The chemical problem at this site on the staphylobilin-producing heme oxygenase is how to cover a small greasy patch bordered by carboxylates. The surface is mostly helical, with methionine and leucine exposed among glutamates and an aspartate.

The target sequence is: MFVNIVQFPPVRKGKDEEFTKWFTWSNAVYEKFDGFISRRLLKPTRGKKNYAAIVEHESEETFMAMHLSDERQTAWEKVEPLLDGSPTPGFYEVIITSENK

The starting binder is a nanobody: QVQLQESGGGLVQAGGSLRLSCAASGRTSSIRGMGWYRQAPGKEREFVATISRDGYSFYADSVKGRFTISRDNAKNTVYLQMNSLKPEDTAVYYCAAITPGGSGRVTSAPGYNYWGQGTQVTVSS

Folding the sequences together gives this model.
Amino acid sequence: MFVNIVQFPPVRKGKDEEFTKWFTWSNAVYEKFDGFISRRLLKPTRGKKNYAAIVEHESEETFMAMHLSDERQTAWEKVEPLLDGSPTPGFYEVIITSENK
Amino acid sequence: QVQLQESGGGLVQAGGSLRLSCAASGRTSSIRGMGWYRQAPGKEREFVATISRDGYSFYADSVKGRFTISRDNAKNTVYLQMNSLKPEDTAVYYCAAITPGGSGRVTSAPGYNYWGQGTQVTVSS
């Protein structure tokens, strides 16, 4: 399982509601791709005030196919004006998972 | 329209290195990603590596740690540095590019719209 942990730059002043609405809308776009597992928005409880996201795919190949898509480019163009900078990705492979639940 | 021109193929001893180049021309601003595929005699064409316009690279398991894909944006050129070459790396190497529209709505591996003519890499034991 391939994981992208995204660190967003600061959301521009007064744009938090628009940003979270964008994230909800974009979930519907991304969930249609082959290999999509989950996508979650994280709000910090301490320290830095920046949002993060966790995105899970079946493989790096399915993530790359989504990353190169027209749909991803369109989604990025919608959110770019809401952000004060660019997101920072972090790529991981799941190597250990708990067995319960 | 996009044109791709490969270079850098040749004959090399096992354990050696080669660097392939792929120069893109034409409407290069439309390219979302470029990559390399290879085809050995009697086998199907297989994925080797790709790099997105924003610099994210992805590799086949068989070449991870030995091959490095990179991009020079000023030259519209993608490179494949191939180290620790093995006889099983012998193939014709094809450059490929993904652009928007047309059949490029595919979310799977065969989404490359443009292909080069190929360059031969031969690794002798």

All structures and binding effects here are computed, and none has been measured. Numbering is sequential along each chain and follows no antibody scheme.

At the start, the binder's CDR2 supplies most of the contacts. Its Y56 lies against target E60, F63, M64 and F91 and hydrogen bonds to E60, while binder T50 rests on target M64 and binder F58 on target E60 and E61. In CDR3, the backbone of G101 hydrogen bonds to target D70. Every substitution is in the binder, and each mutant is compared with the baseline, the best design so far, which changes only when a mutant beats it.

The first mutant is R32L/I98M. In CDR1, R32 packs against target L68 and forms a salt bridge with target D70; in CDR3, I98 only grazes L68. The predicted grip on the target loosens. No reliable pose emerges, and although losing the salt bridge is a plausible cost, the two substitutions cannot be separated.

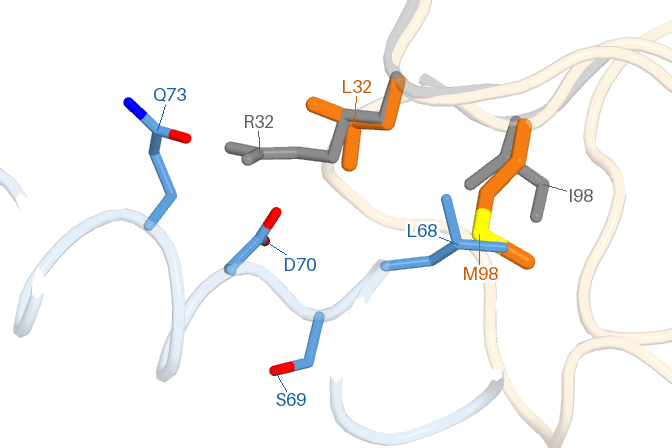
R32L/I98M laid onto the baseline pose, with old side chains gray, new ones orange, and target L68, S69, D70 and Q73 blue. Dashes in these pictures mark polar contacts in a single prediction; the text follows the consensus of the predictions, so the two can differ.

D54G removes a CDR2 side chain that hydrogen bonds to target H67. What follows is an impairment of modelled binding. The mutant cannot be placed with confidence, but glycine has no side chain to make that bond, which probably matters.

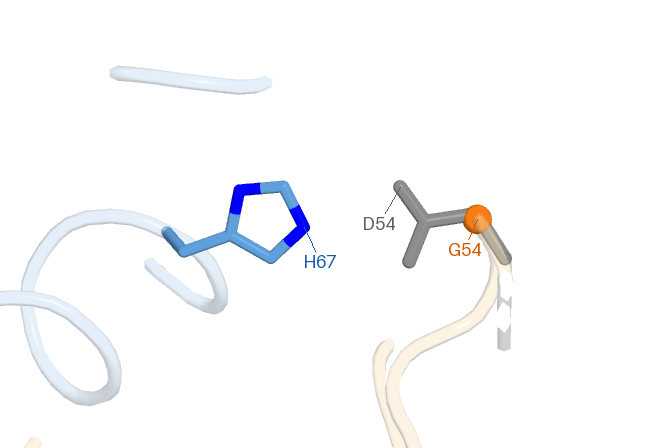
D54G beside target H67.

D54Y replaces the same partner of target H67 with a large aromatic. The model suggests that this leaves affinity lower than before. The new contacts are uncertain, but with both a smaller and a larger residue losing ground, the short carboxylate itself seems to suit the histidine.

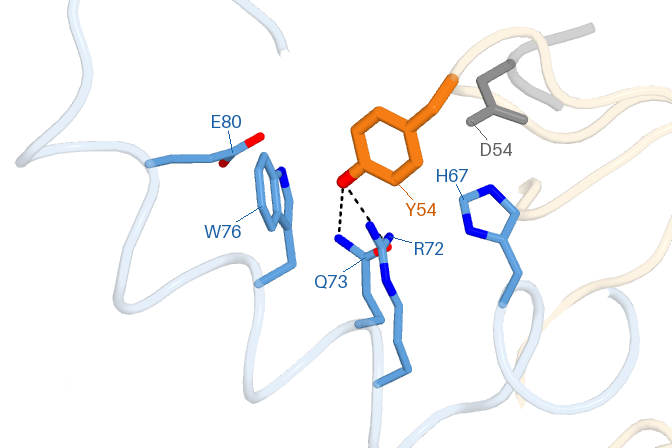
D54Y with target H67, R72, Q73, W76 and E80.

I98E puts a charge where isoleucine brushes target L68. The model returns severely impaired binding. There is no trustworthy pose to inspect, but a carboxylate would probably be costly to desolvate beside a leucine, and the target's nearby acids may repel it.

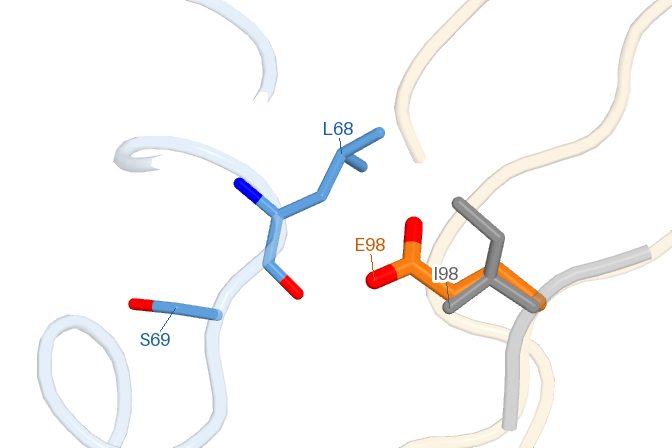
I98E laid onto the baseline pose, near target L68 and S69.

G33W/D54S alters a CDR1 glycine that lightly touches target L68, together with the aspartate bonded to target H67. With both applied, binding is expected to go down sharply. No clear pose results. Tryptophan may lack room and serine may be a poor partner for H67, and either could account for the loss.

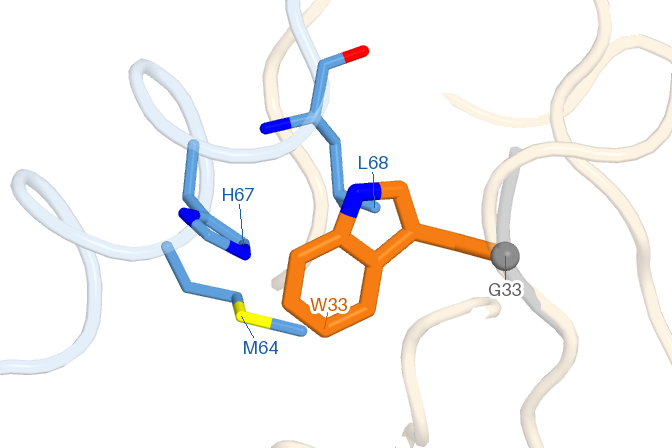
G33W laid onto the baseline pose, with target M64, H67 and L68.

I98F/R105Y brings two aromatics into CDR3, where I98 skims target L68 and R105 has no steady partner. The computed grip loosens. The geometry is unresolved, so crowding at position 98 and the loss of positive charge near an acidic surface both remain possible causes.

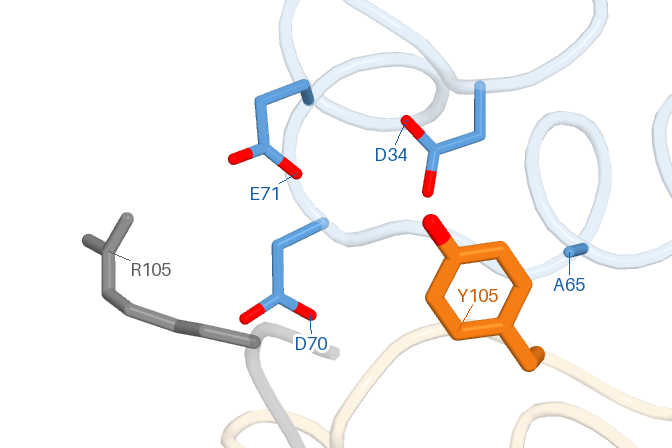
R105Y laid onto the baseline pose, with target D34, A65, D70 and E71.

T107Y/S108M enlarges two CDR3 residues, neither of which touches the target consistently. The predicted consequence is impaired binding. The mutant has no dependable pose, and the contacts do not explain the result.

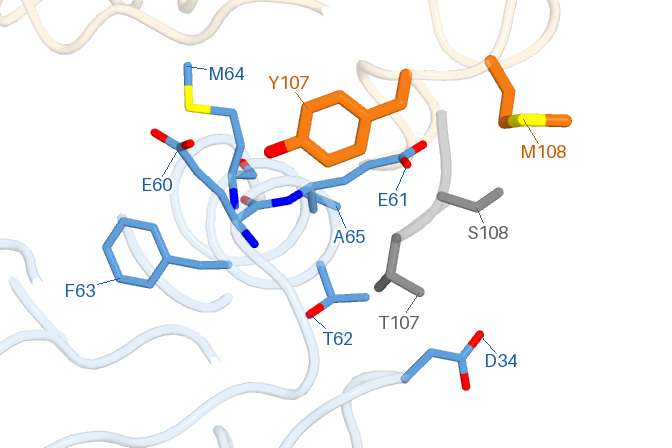
T107Y/S108M laid onto the baseline pose, near target D34 and E60 through A65.

S103R/G111R places arginines at two other CDR3 positions without stable contacts. The model puts affinity higher than before, and this mutant becomes the baseline. R103 forms a salt bridge with target E71, R111 hydrogen bonds to the backbone of target L68, and binder R105 now leans on target E61. Long cationic side chains probably suit this rim because they can reach both carboxylates and backbone carbonyls, though neither arginine is tested alone.

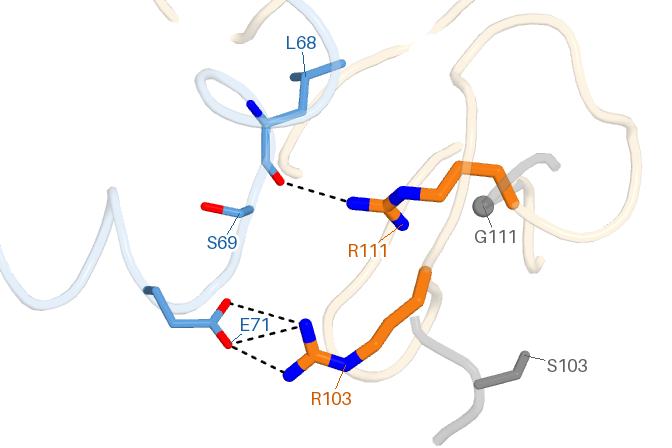
S103R/G111R with target L68, S69 and E71.

R32H changes the CDR1 arginine, which in this baseline pairs with target D70 and lies against target Q73. The model returns improved binding, so the substitution is kept. H32 hydrogen bonds to D70 and packs against target L68, D70 and Q73. Elsewhere, binder V106 gains target A65 and L68, binder Y56 trades target E60 for P89, and binder T50 eases off target M64. A compact ring that both packs and hydrogen bonds may fit better than arginine, whereas the leucine tried earlier alongside I98M could offer only packing.

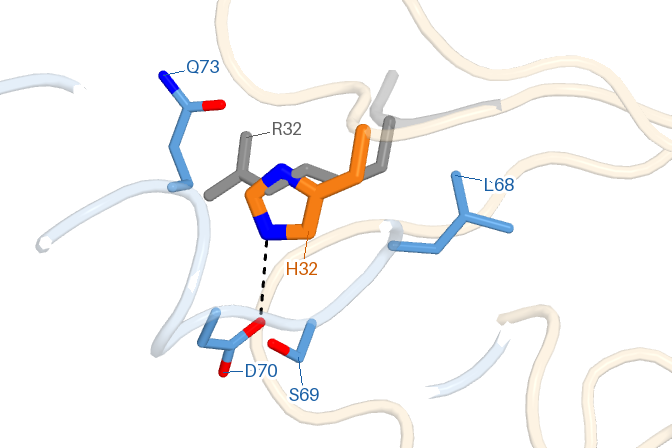
R32H with target L68, S69, D70 and Q73.

Y56V/F58Y alters two CDR2 aromatics: Y56 covers target F63, M64, H67, P89 and F91, and F58 covers target E60, E61 and M64. The predicted grip neither tightens nor loosens, and the baseline stands. V56 retains M64, H67 and F91, while Y58 keeps the partners of phenylalanine, suggesting that much of the ring at position 56 is dispensable.

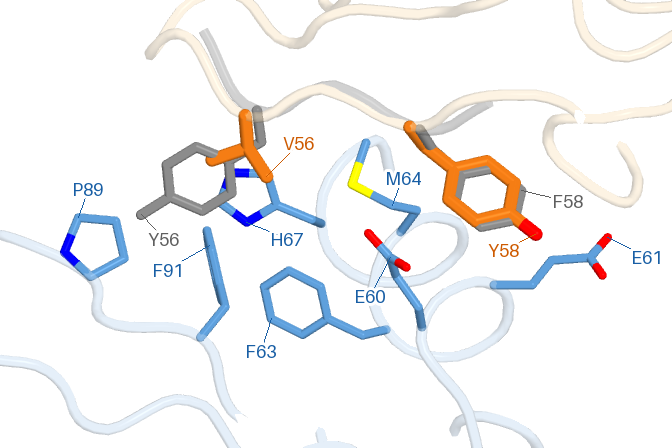
Y56V/F58Y with target E60, E61, F63, M64, H67, P89 and F91.

G104S/R111E changes a CDR3 glycine that grazes target A65 and the arginine now bonded to the backbone of target A65 and L68. What follows is a large impairment of modelled binding. No reliable pose is found. Glutamate cannot donate those hydrogen bonds and brings negative charge to an acidic surface, a likely cause, although the serine may contribute.

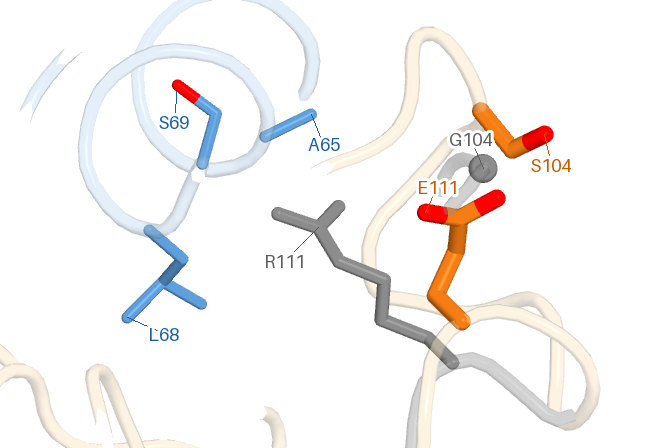
G104S/R111E with target A65, L68 and S69.

T50Q/Y56F lengthens a CDR2 residue in light contact with target M64 and L68, and takes the hydroxyl from the ring covering target F63, M64, H67, P89 and F91. The model suggests affinity far lower than before. The new contacts cannot be assigned. Since position 56 tolerates valine, which also lacks the hydroxyl, crowding by glutamine is a reasonable but untested suspicion.

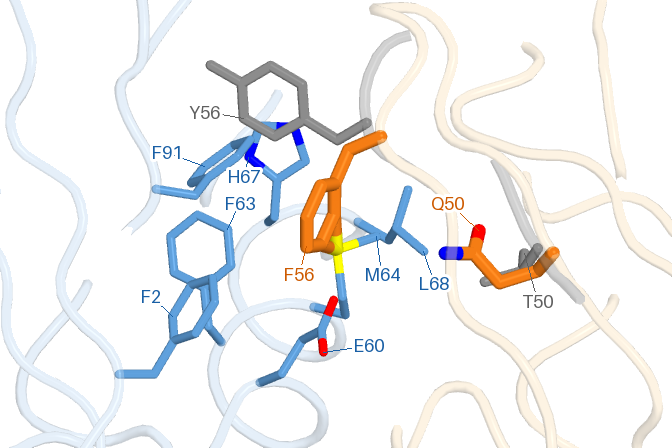
T50Q/Y56F with target E60, F63, M64, H67, L68 and F91.

S52A/F58Y removes a hydroxyl from the CDR2 serine against target L68 and adds one to the ring over target E60, E61 and M64. Computed binding is impaired. Both new residues keep those partners, while binder Y56 exchanges target P89 for a hydrogen bond to E60, and binder T50 and R105 regain target M64 and E61, respectively. These shifts offer no clear explanation.

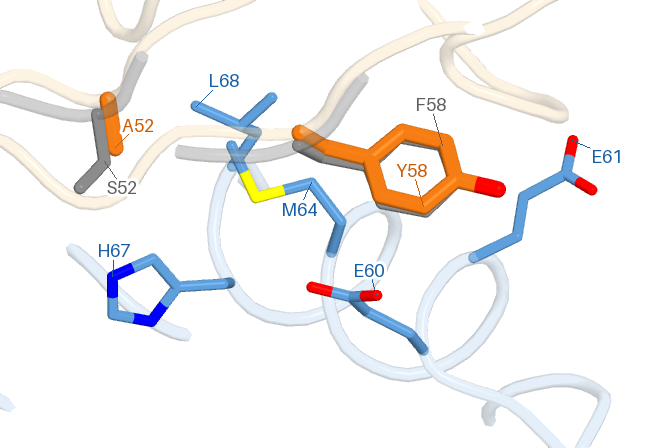
S52A/F58Y with target E60, E61, M64, H67 and L68.

T107H/R111W puts rings at two CDR3 positions, where T107 hydrogen bonds to target E61 and R111 to the backbone of target A65 and L68. With both applied, binding is predicted to drop steeply. No convincing pose results. Tryptophan probably cannot bridge two carbonyls as arginine does, though the histidine may share the blame.

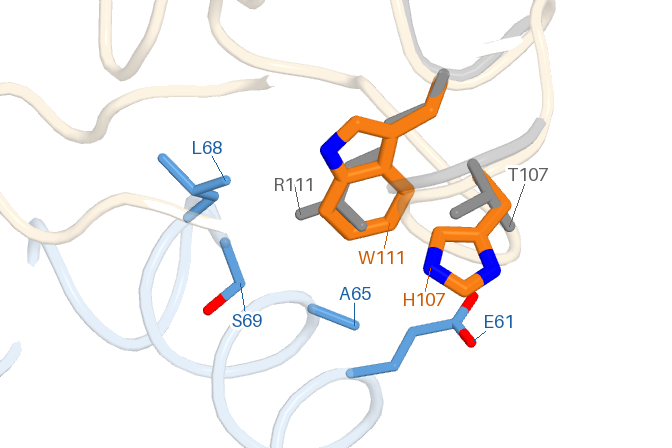
T107H/R111W laid onto the baseline pose, with target E61, A65, L68 and S69.

F58Y alone adds a hydroxyl to the ring over target E60, E61 and M64. The modelled grip stays about the same, and the baseline keeps phenylalanine. Tyrosine makes the same contacts, so its hydroxyl appears to add nothing. This points to S52A as the liability in S52A/F58Y, perhaps because the serine hydroxyl supports the loop.

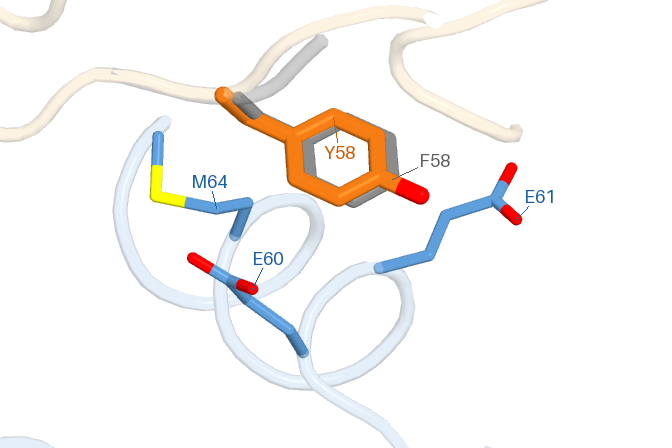
F58Y with target E60, E61 and M64.

Y56V/T99G shrinks the tyrosine over target F63, M64, H67, P89 and F91, along with a CDR3 threonine that grazes target D70. What follows is an enhancement of predicted binding, and both substitutions are kept. V56 holds target M64, H67 and F91, G99 still only brushes D70, and binder S52 loses its packing against target L68. Because valine was neutral alongside F58Y, the glycine may help by letting CDR3 relax, but it is never tested alone and the contacts do not explain the gain.

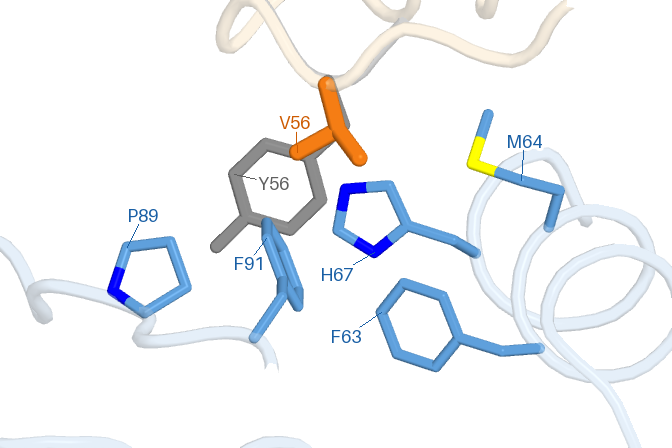
Y56V with target F63, M64, H67, P89 and F91.

The best design is therefore R32H/Y56V/T99G/S103R/G111R, which has a confidently modelled interface and is predicted to bind far better than the starting nanobody.

Its sequence is: QVQLQESGGGLVQAGGSLRLSCAASGRTSSIHGMGWYRQAPGKEREFVATISRDGVSFYADSVKGRFTISRDNAKNTVYLQMNSLKPEDTAVYYCAAIGPGGRGRVTSAPRYNYWGQGTQVTVSS

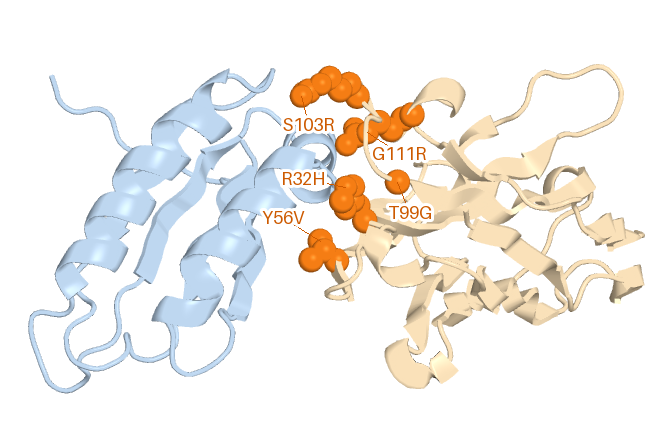
The final complex, with the target pale blue, the binder pale orange, and side chains that differ from the start as orange spheres.

The predictions favor a binder that covers target M64, L68 and F91 with nonpolar side chains at positions 56, 58, 98 and 106; valine suffices at 56, and phenylalanine or tyrosine serves at 58. Around that patch, they favor histidine at 32 for target D70, aspartate at 54 for target H67, arginine at 103 for target E71, arginine at 105 and threonine at 107 for target E61, and arginine at 111 for the target's backbone carbonyls. They argue against an acid at binder position 98 and against replacing binder D54. Less certainly, since the evidence comes from double mutants, they also discourage replacing binder R111 or S52 and adding bulk at positions 33, 50, 98 and 107.